# Substitutions in a minibinder directed at a RusA-like resolvase

Target, a RusA-like resolvase or possibly one domain of it: MSEVFVAGEPAPQGSKQAYVRGGRAVLVEASKKLMPWRKHVATVFGEFWDRGPIEGGVRADIEFVMPRPKSLPKTKPTPPAIKRPDVDKLVRAIFDAITGRAFLDDSQVVDMRVLKRVAELDEPSGVFIEVKETGAVPRRARPVSSSGRDASALVALESGSALGVS

Starting design, an 81-residue minibinder: DEELEREVIETAVKTQKFFARRLRSGETIPELMVFDVNGILLRIPASSQSPDAILTATFRLGDRSFELSFRVATGELVLRR

The site on the target comprised strand residues E3 to A7, R117 and F128, a helical face bearing H40, T43, V44, E47 and F48, and loop residues S2 and L121 to P124. In the starting design, the binder's first strand and the loop leading into it ran alongside the target strand, with backbone hydrogen bonds from binder E31, L32 and V34. The binder's first helix placed F18 against target D122 to P124 and F19 against target F128.

All structures were computed, and every effect reported here rests on how a structure prediction model scored the interface, not on measurement. Each variant was built from the best design so far and compared with it. Substitutions always refer to the binder.

## E31Q and F35L

The variant carrying E31Q and F35L ranked lower than the starting design and was not kept. In the binder loop, Q31 retained the backbone hydrogen bond to target E3 but lost the contact that E31 had made with target S2. On the first strand, F35 had rested against target F5, A7 and P124, whereas L35 reached only A7. Leucine is hydrophobic but lacks the broad face of an aromatic ring, so it may have covered this patch less well. Either substitution could have contributed.

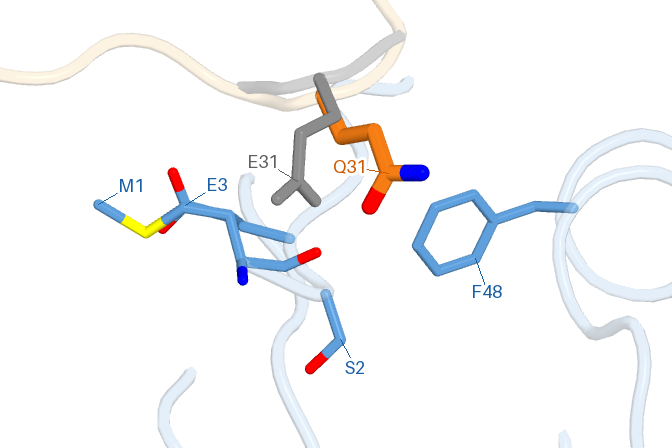
E31Q is shown with target M1, S2, E3 and F48, with the old side chain in gray, the new one in orange and target residues in blue. These views use one predicted model apiece and draw its polar contacts as dashes; the text follows the consensus of the predictions, so the two can differ.

## E31F and L32Y

With E31F and L32Y, predicted affinity decreased sharply. Binder E31 had touched target S2, and L32, on the first strand, had fitted against target V4 and F48. Both had formed backbone hydrogen bonds with the target strand. The variant could not be placed reliably on the target, so its contacts were unknown. Tyrosine may have been too large or polar for the hydrophobic space used by leucine, and phenylalanine may have suited the polar surroundings of position 31 poorly.

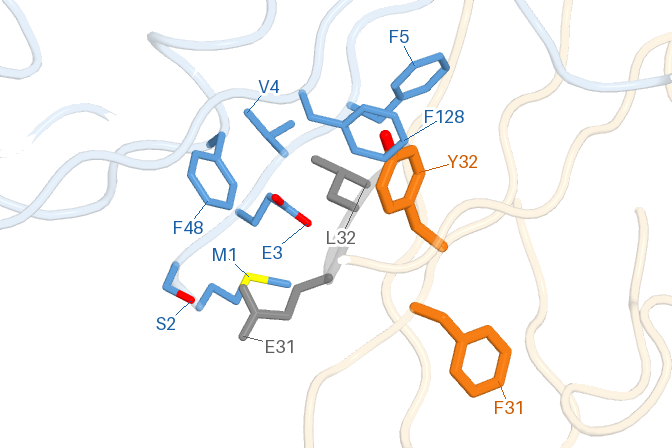
L32Y and E31F are shown near target S2, E3, V4, F5 and F48, with the variant laid onto the earlier design's pose.

## F35D and R43E

F35D together with R43E was predicted to be severely damaging. The first replaced the ring lying against target F5, A7 and P124 with a small carboxylate. The second reversed the charge of a residue on the binder's second strand that had grazed target E47. No dependable binding arrangement emerged. Plausible causes were the cost of placing a charge on a nonpolar patch and repulsion between binder E43 and target E47.

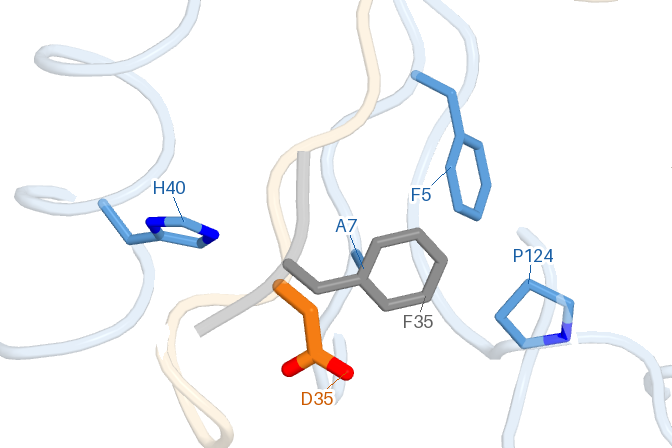
F35D is shown with target F5, A7, H40 and P124.

## F18L and M33L

The combination of F18L and M33L ranked far lower. Binder F18 had extended from the first helix across target D122, E123 and P124, while M33 had lain against target F5 from the first strand. The variant's position on the target was uncertain. Both replacements remained hydrophobic, which suggested that shape mattered at one or both positions: leucine offers neither the flat surface of phenylalanine nor the flexible reach of methionine.

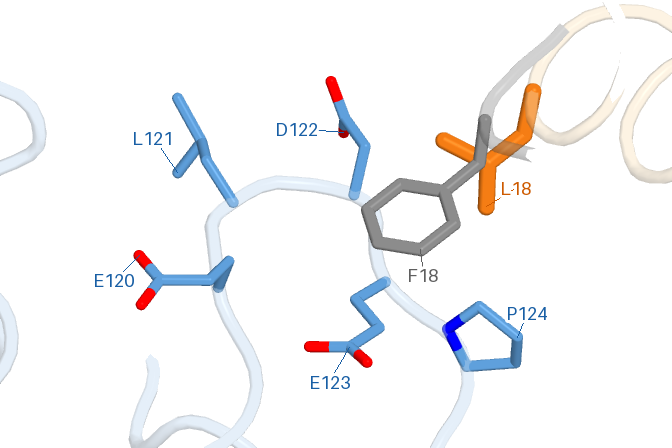
F18L is shown beside the target segment from E120 to P124.

## P30Y and F35L

Predicted affinity was much lower with P30Y and F35L. Binder P30, in the loop before the first strand, had nestled among target E3, V4, F5 and F128, and F35 had covered target F5, A7 and P124. The prediction did not settle on a binding mode. F35L had done less harm when paired with E31Q, which cast suspicion on P30Y without isolating it. Tyrosine would both add bulk and remove proline's restraint on the backbone.

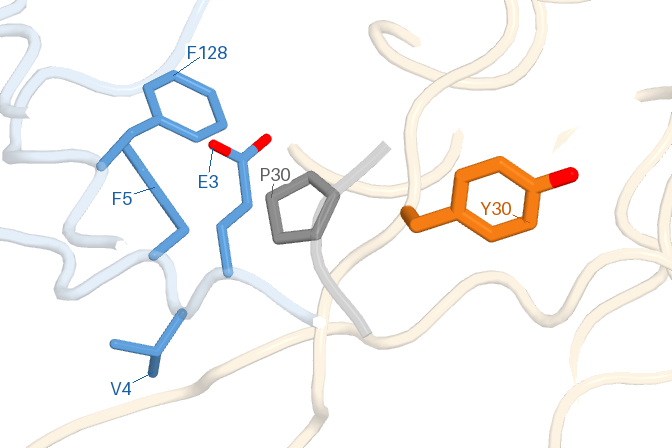
P30Y is shown with target E3, V4, F5 and F128.

## I29S and V34I

The variant with I29S and V34I was greatly inferior by the score. Binder I29, in the loop, had only brushed target E3. V34 had been more central, hydrogen bonding through its backbone to target F5 and A7 and touching target V44 with its side chain. No trustworthy complex was obtained. The extra carbon of isoleucine might have crowded the paired strands, or serine might have removed hydrophobic support for the binder loop.

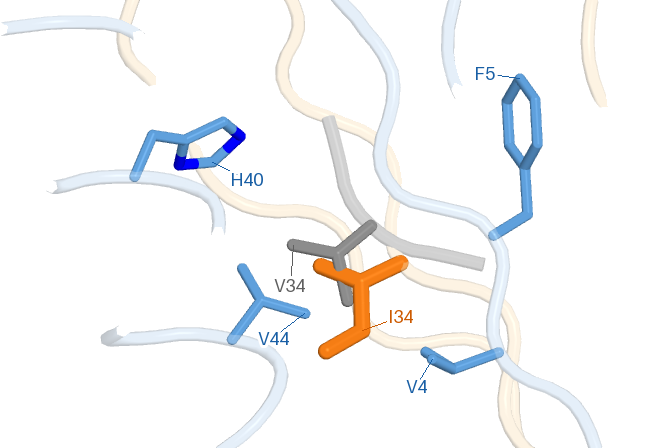
V34I is shown near target V4, F5, H40 and V44, with the variant laid onto the earlier design's pose.

## R21Y and M33G

Introducing R21Y and M33G caused a large decrease in predicted affinity. Binder R21, in the first helix, had made no consistent contact with the target, whereas M33 had lain against target F5. The variant's docking was unresolved. Glycine removes the side chain and generally destabilizes strands, making M33G the more obvious suspect, although an effect of R21Y could not be excluded.

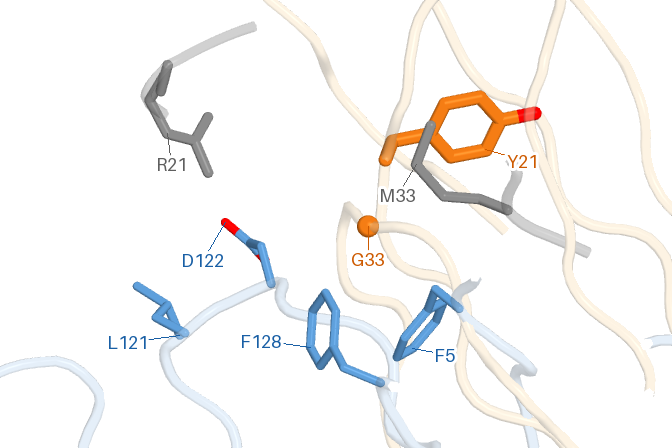
M33G and R21Y are shown with target F5, L121, D122 and F128, with the variant laid onto the earlier design's pose.

## F18A and L32V

F18A combined with L32V also ranked far lower. Both shortened side chains at the interface, where binder F18 had covered target D122 to P124 and L32 had reached target V4 and F48. Without a reliable model of the complex, the loss of hydrophobic contact could only be inferred. Taken with L32Y, the result was consistent with a close fit for leucine, though neither replacement was tested alone.

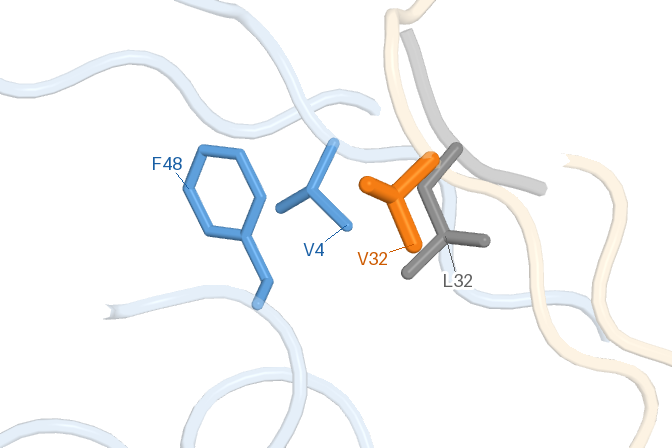
L32V is shown with target V4 and F48.

## F18Y and M33D

The pair F18Y and M33D was predicted to be highly damaging. Tyrosine preserved the ring of binder F18 but added a hydroxyl near the target loop at D122 to P124. Aspartate put a short, charged side chain where M33 had met the aromatic ring of target F5. The binding geometry was again uncertain. M33D was the more drastic chemical change, so the variant revealed little about tyrosine at position 18.

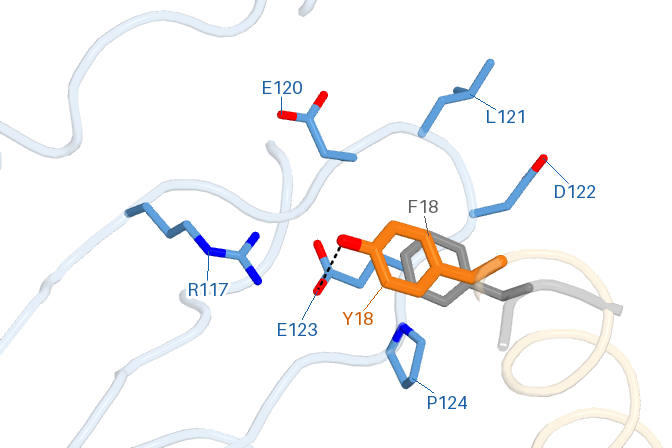
F18Y is shown with target R117 and the segment from E120 to P124.

## F18P and L41F

With F18P and L41F, the design was far inferior by the score. Binder F18 had lain across the target loop, while L41, on the second strand, had made only glancing contact with target H40. No convincing placement was found for the variant. Proline removed the aromatic ring and, lacking a backbone amide hydrogen, probably disturbed the first helix. The contribution of L41F remained unknown.

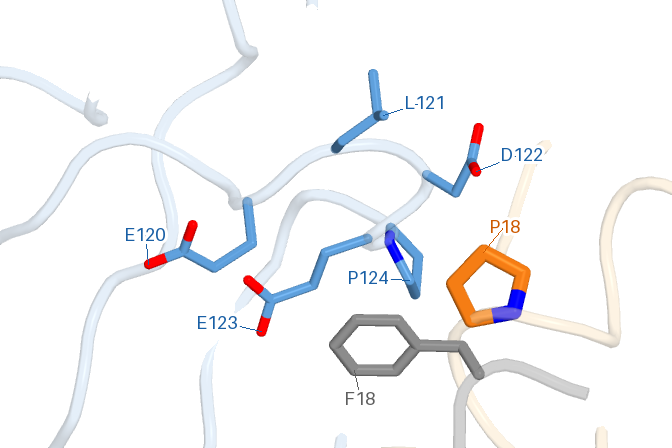
F18P is shown near target E120 to P124, with the variant laid onto the earlier design's pose.

## P30K and V34I

Predicted affinity fell steeply for P30K with V34I. Binder P30 had sat against target E3, V4, F5 and F128, and V34 had joined the strand pairing while touching target V44. The variant had no well-defined position on the target. A flexible, charged lysine seemed a poor match for the largely nonpolar surroundings of P30. However, V34I had appeared in another heavily penalized variant and might itself have explained both results.

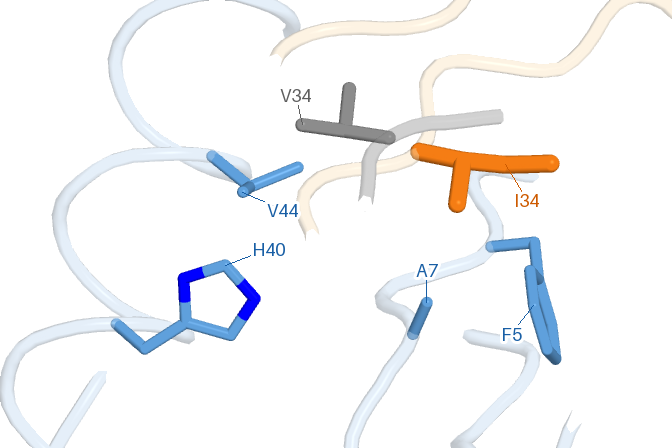
V34I is shown with target F5, A7, H40 and V44.

## Q16M and L41R

The variant carrying Q16M and L41R ranked higher and became the best design so far. Position 16, in the binder's first helix, made no persistent target contact as either glutamine or methionine. On the second strand, the slight contact of binder L41 with target H40 gave way to a salt bridge between R41 and target E47. A long, positive side chain suited this acidic residue and may have helped, but an indirect effect of M16 on the binder's fold was also possible.

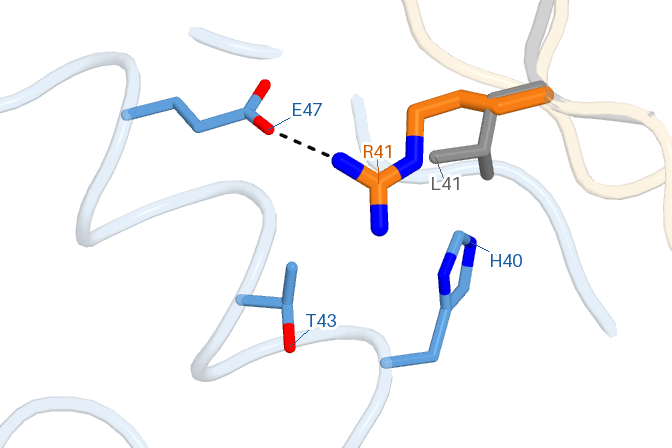
L41R is shown with target H40, T43 and E47.

## P45R and A46P

Adding P45R and A46P increased predicted affinity, and both were carried forward with Q16M and L41R. Neither position, on the binder's second strand, had a steady contact with the target before or after substitution, so the contacts did not explain the gain. Moving the proline by one residue may have altered the local backbone, and the added positive charge may have complemented the acidic site from a distance.

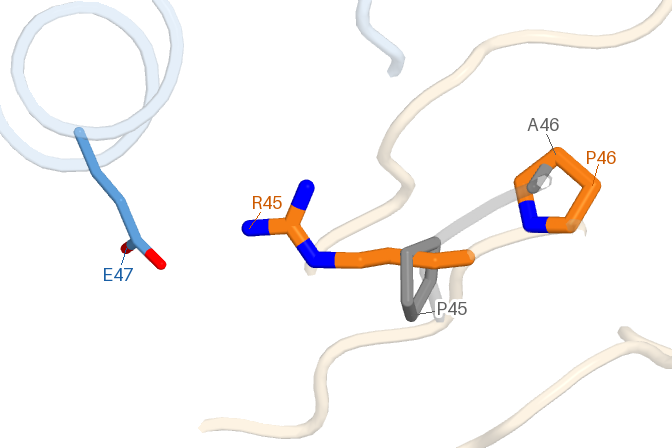
P45R and A46P are shown with target E47.

## I29V and R41V

I29V with R41V was predicted to be tolerated, ranking about level with the best design so far, which was retained. Binder V29 brushed target E3 as I29 had. In the parent design, R41 only grazed target T43 and no longer bridged to E47, and V41 made no lasting target contact. Elsewhere, binder F35 regained a contact with target F5. The neutral result suggested that arginine was not essential at position 41 in this background.

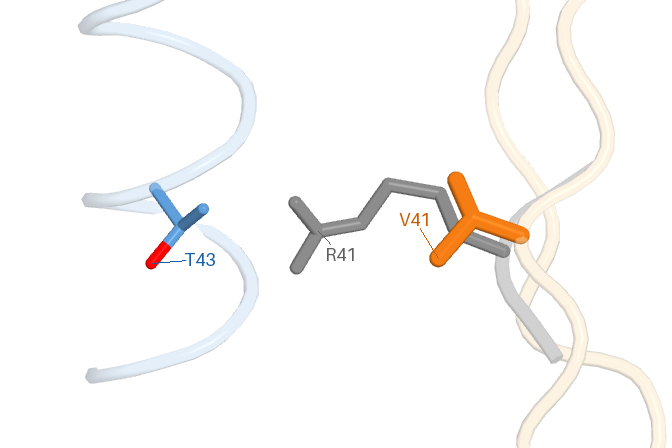
R41V is shown with target T43.

## F19W and R43K

The variant with F19W and R43K ranked far lower and was not kept. In the first helix, binder F19 had rested against target F128, whereas the larger W19 touched target F5 and P124 instead. Binder K43 preserved the salt bridge that R43 now made with target E47, but lost the accompanying side-chain packing. Binder K14 also lost its packing against target D122. Tryptophan may have displaced the helix, although the poorer contact at position 43 could also have mattered.

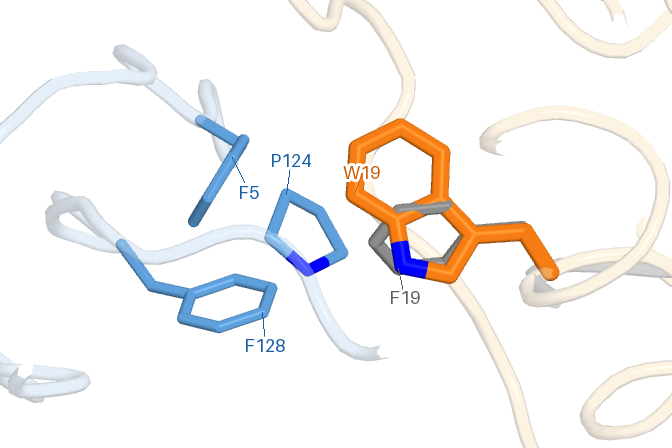
F19W is shown with target F5, P124 and F128.

## Final design and preferences of the target

The best design overall carried Q16M, L41R, P45R and A46P: DEELEREVIETAVKTMKFFARRLRSGETIPELMVFDVNGIRLRIRPSSQSPDAILTATFRLGDRSFELSFRVATGELVLRR

It ranked far higher than the starting design, and its interface was predicted with confidence. The original strand pairing persisted, and binder K14, R22 and R43 formed salt bridges with target D122, E123 and E47, respectively. R22 also lay close to the like charge of target R117.

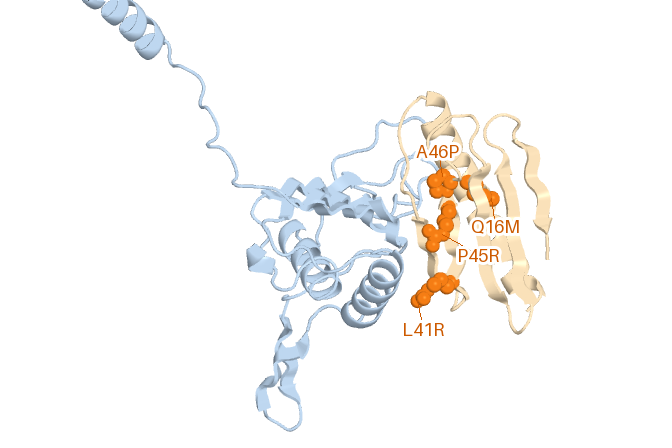
The whole final complex is shown with the target in pale blue, the binder in pale orange and the side chains that differ from the start as orange spheres.

The predictions favored a binder that paired its backbone, through positions 31, 32 and 34, with target E3, F5 and A7, and supported that pairing with closely fitted nonpolar side chains. These were a compact proline at 30 against target V4, F5 and F128, leucine at 32 against V4 and F48, methionine at 33 against F5, and valine at 34 against V44. Phenylalanine was favored at 18 against the target's D122 and E123, at 19 against F128, and at 35 against A7 and P124. Around this core, basic residues at binder positions 14, 22 and 43 matched the target's acidic side chains.

Every variant that altered the core ranked lower, so the predictions argued against changing its size or shape, adding charge to it, placing glycine in its strand or proline in its helix, or putting an acidic residue opposite target E47. The gains came from outside the core, at positions with little or no initial target contact. Because substitutions were always made in pairs, the preference at any single position remained an inference.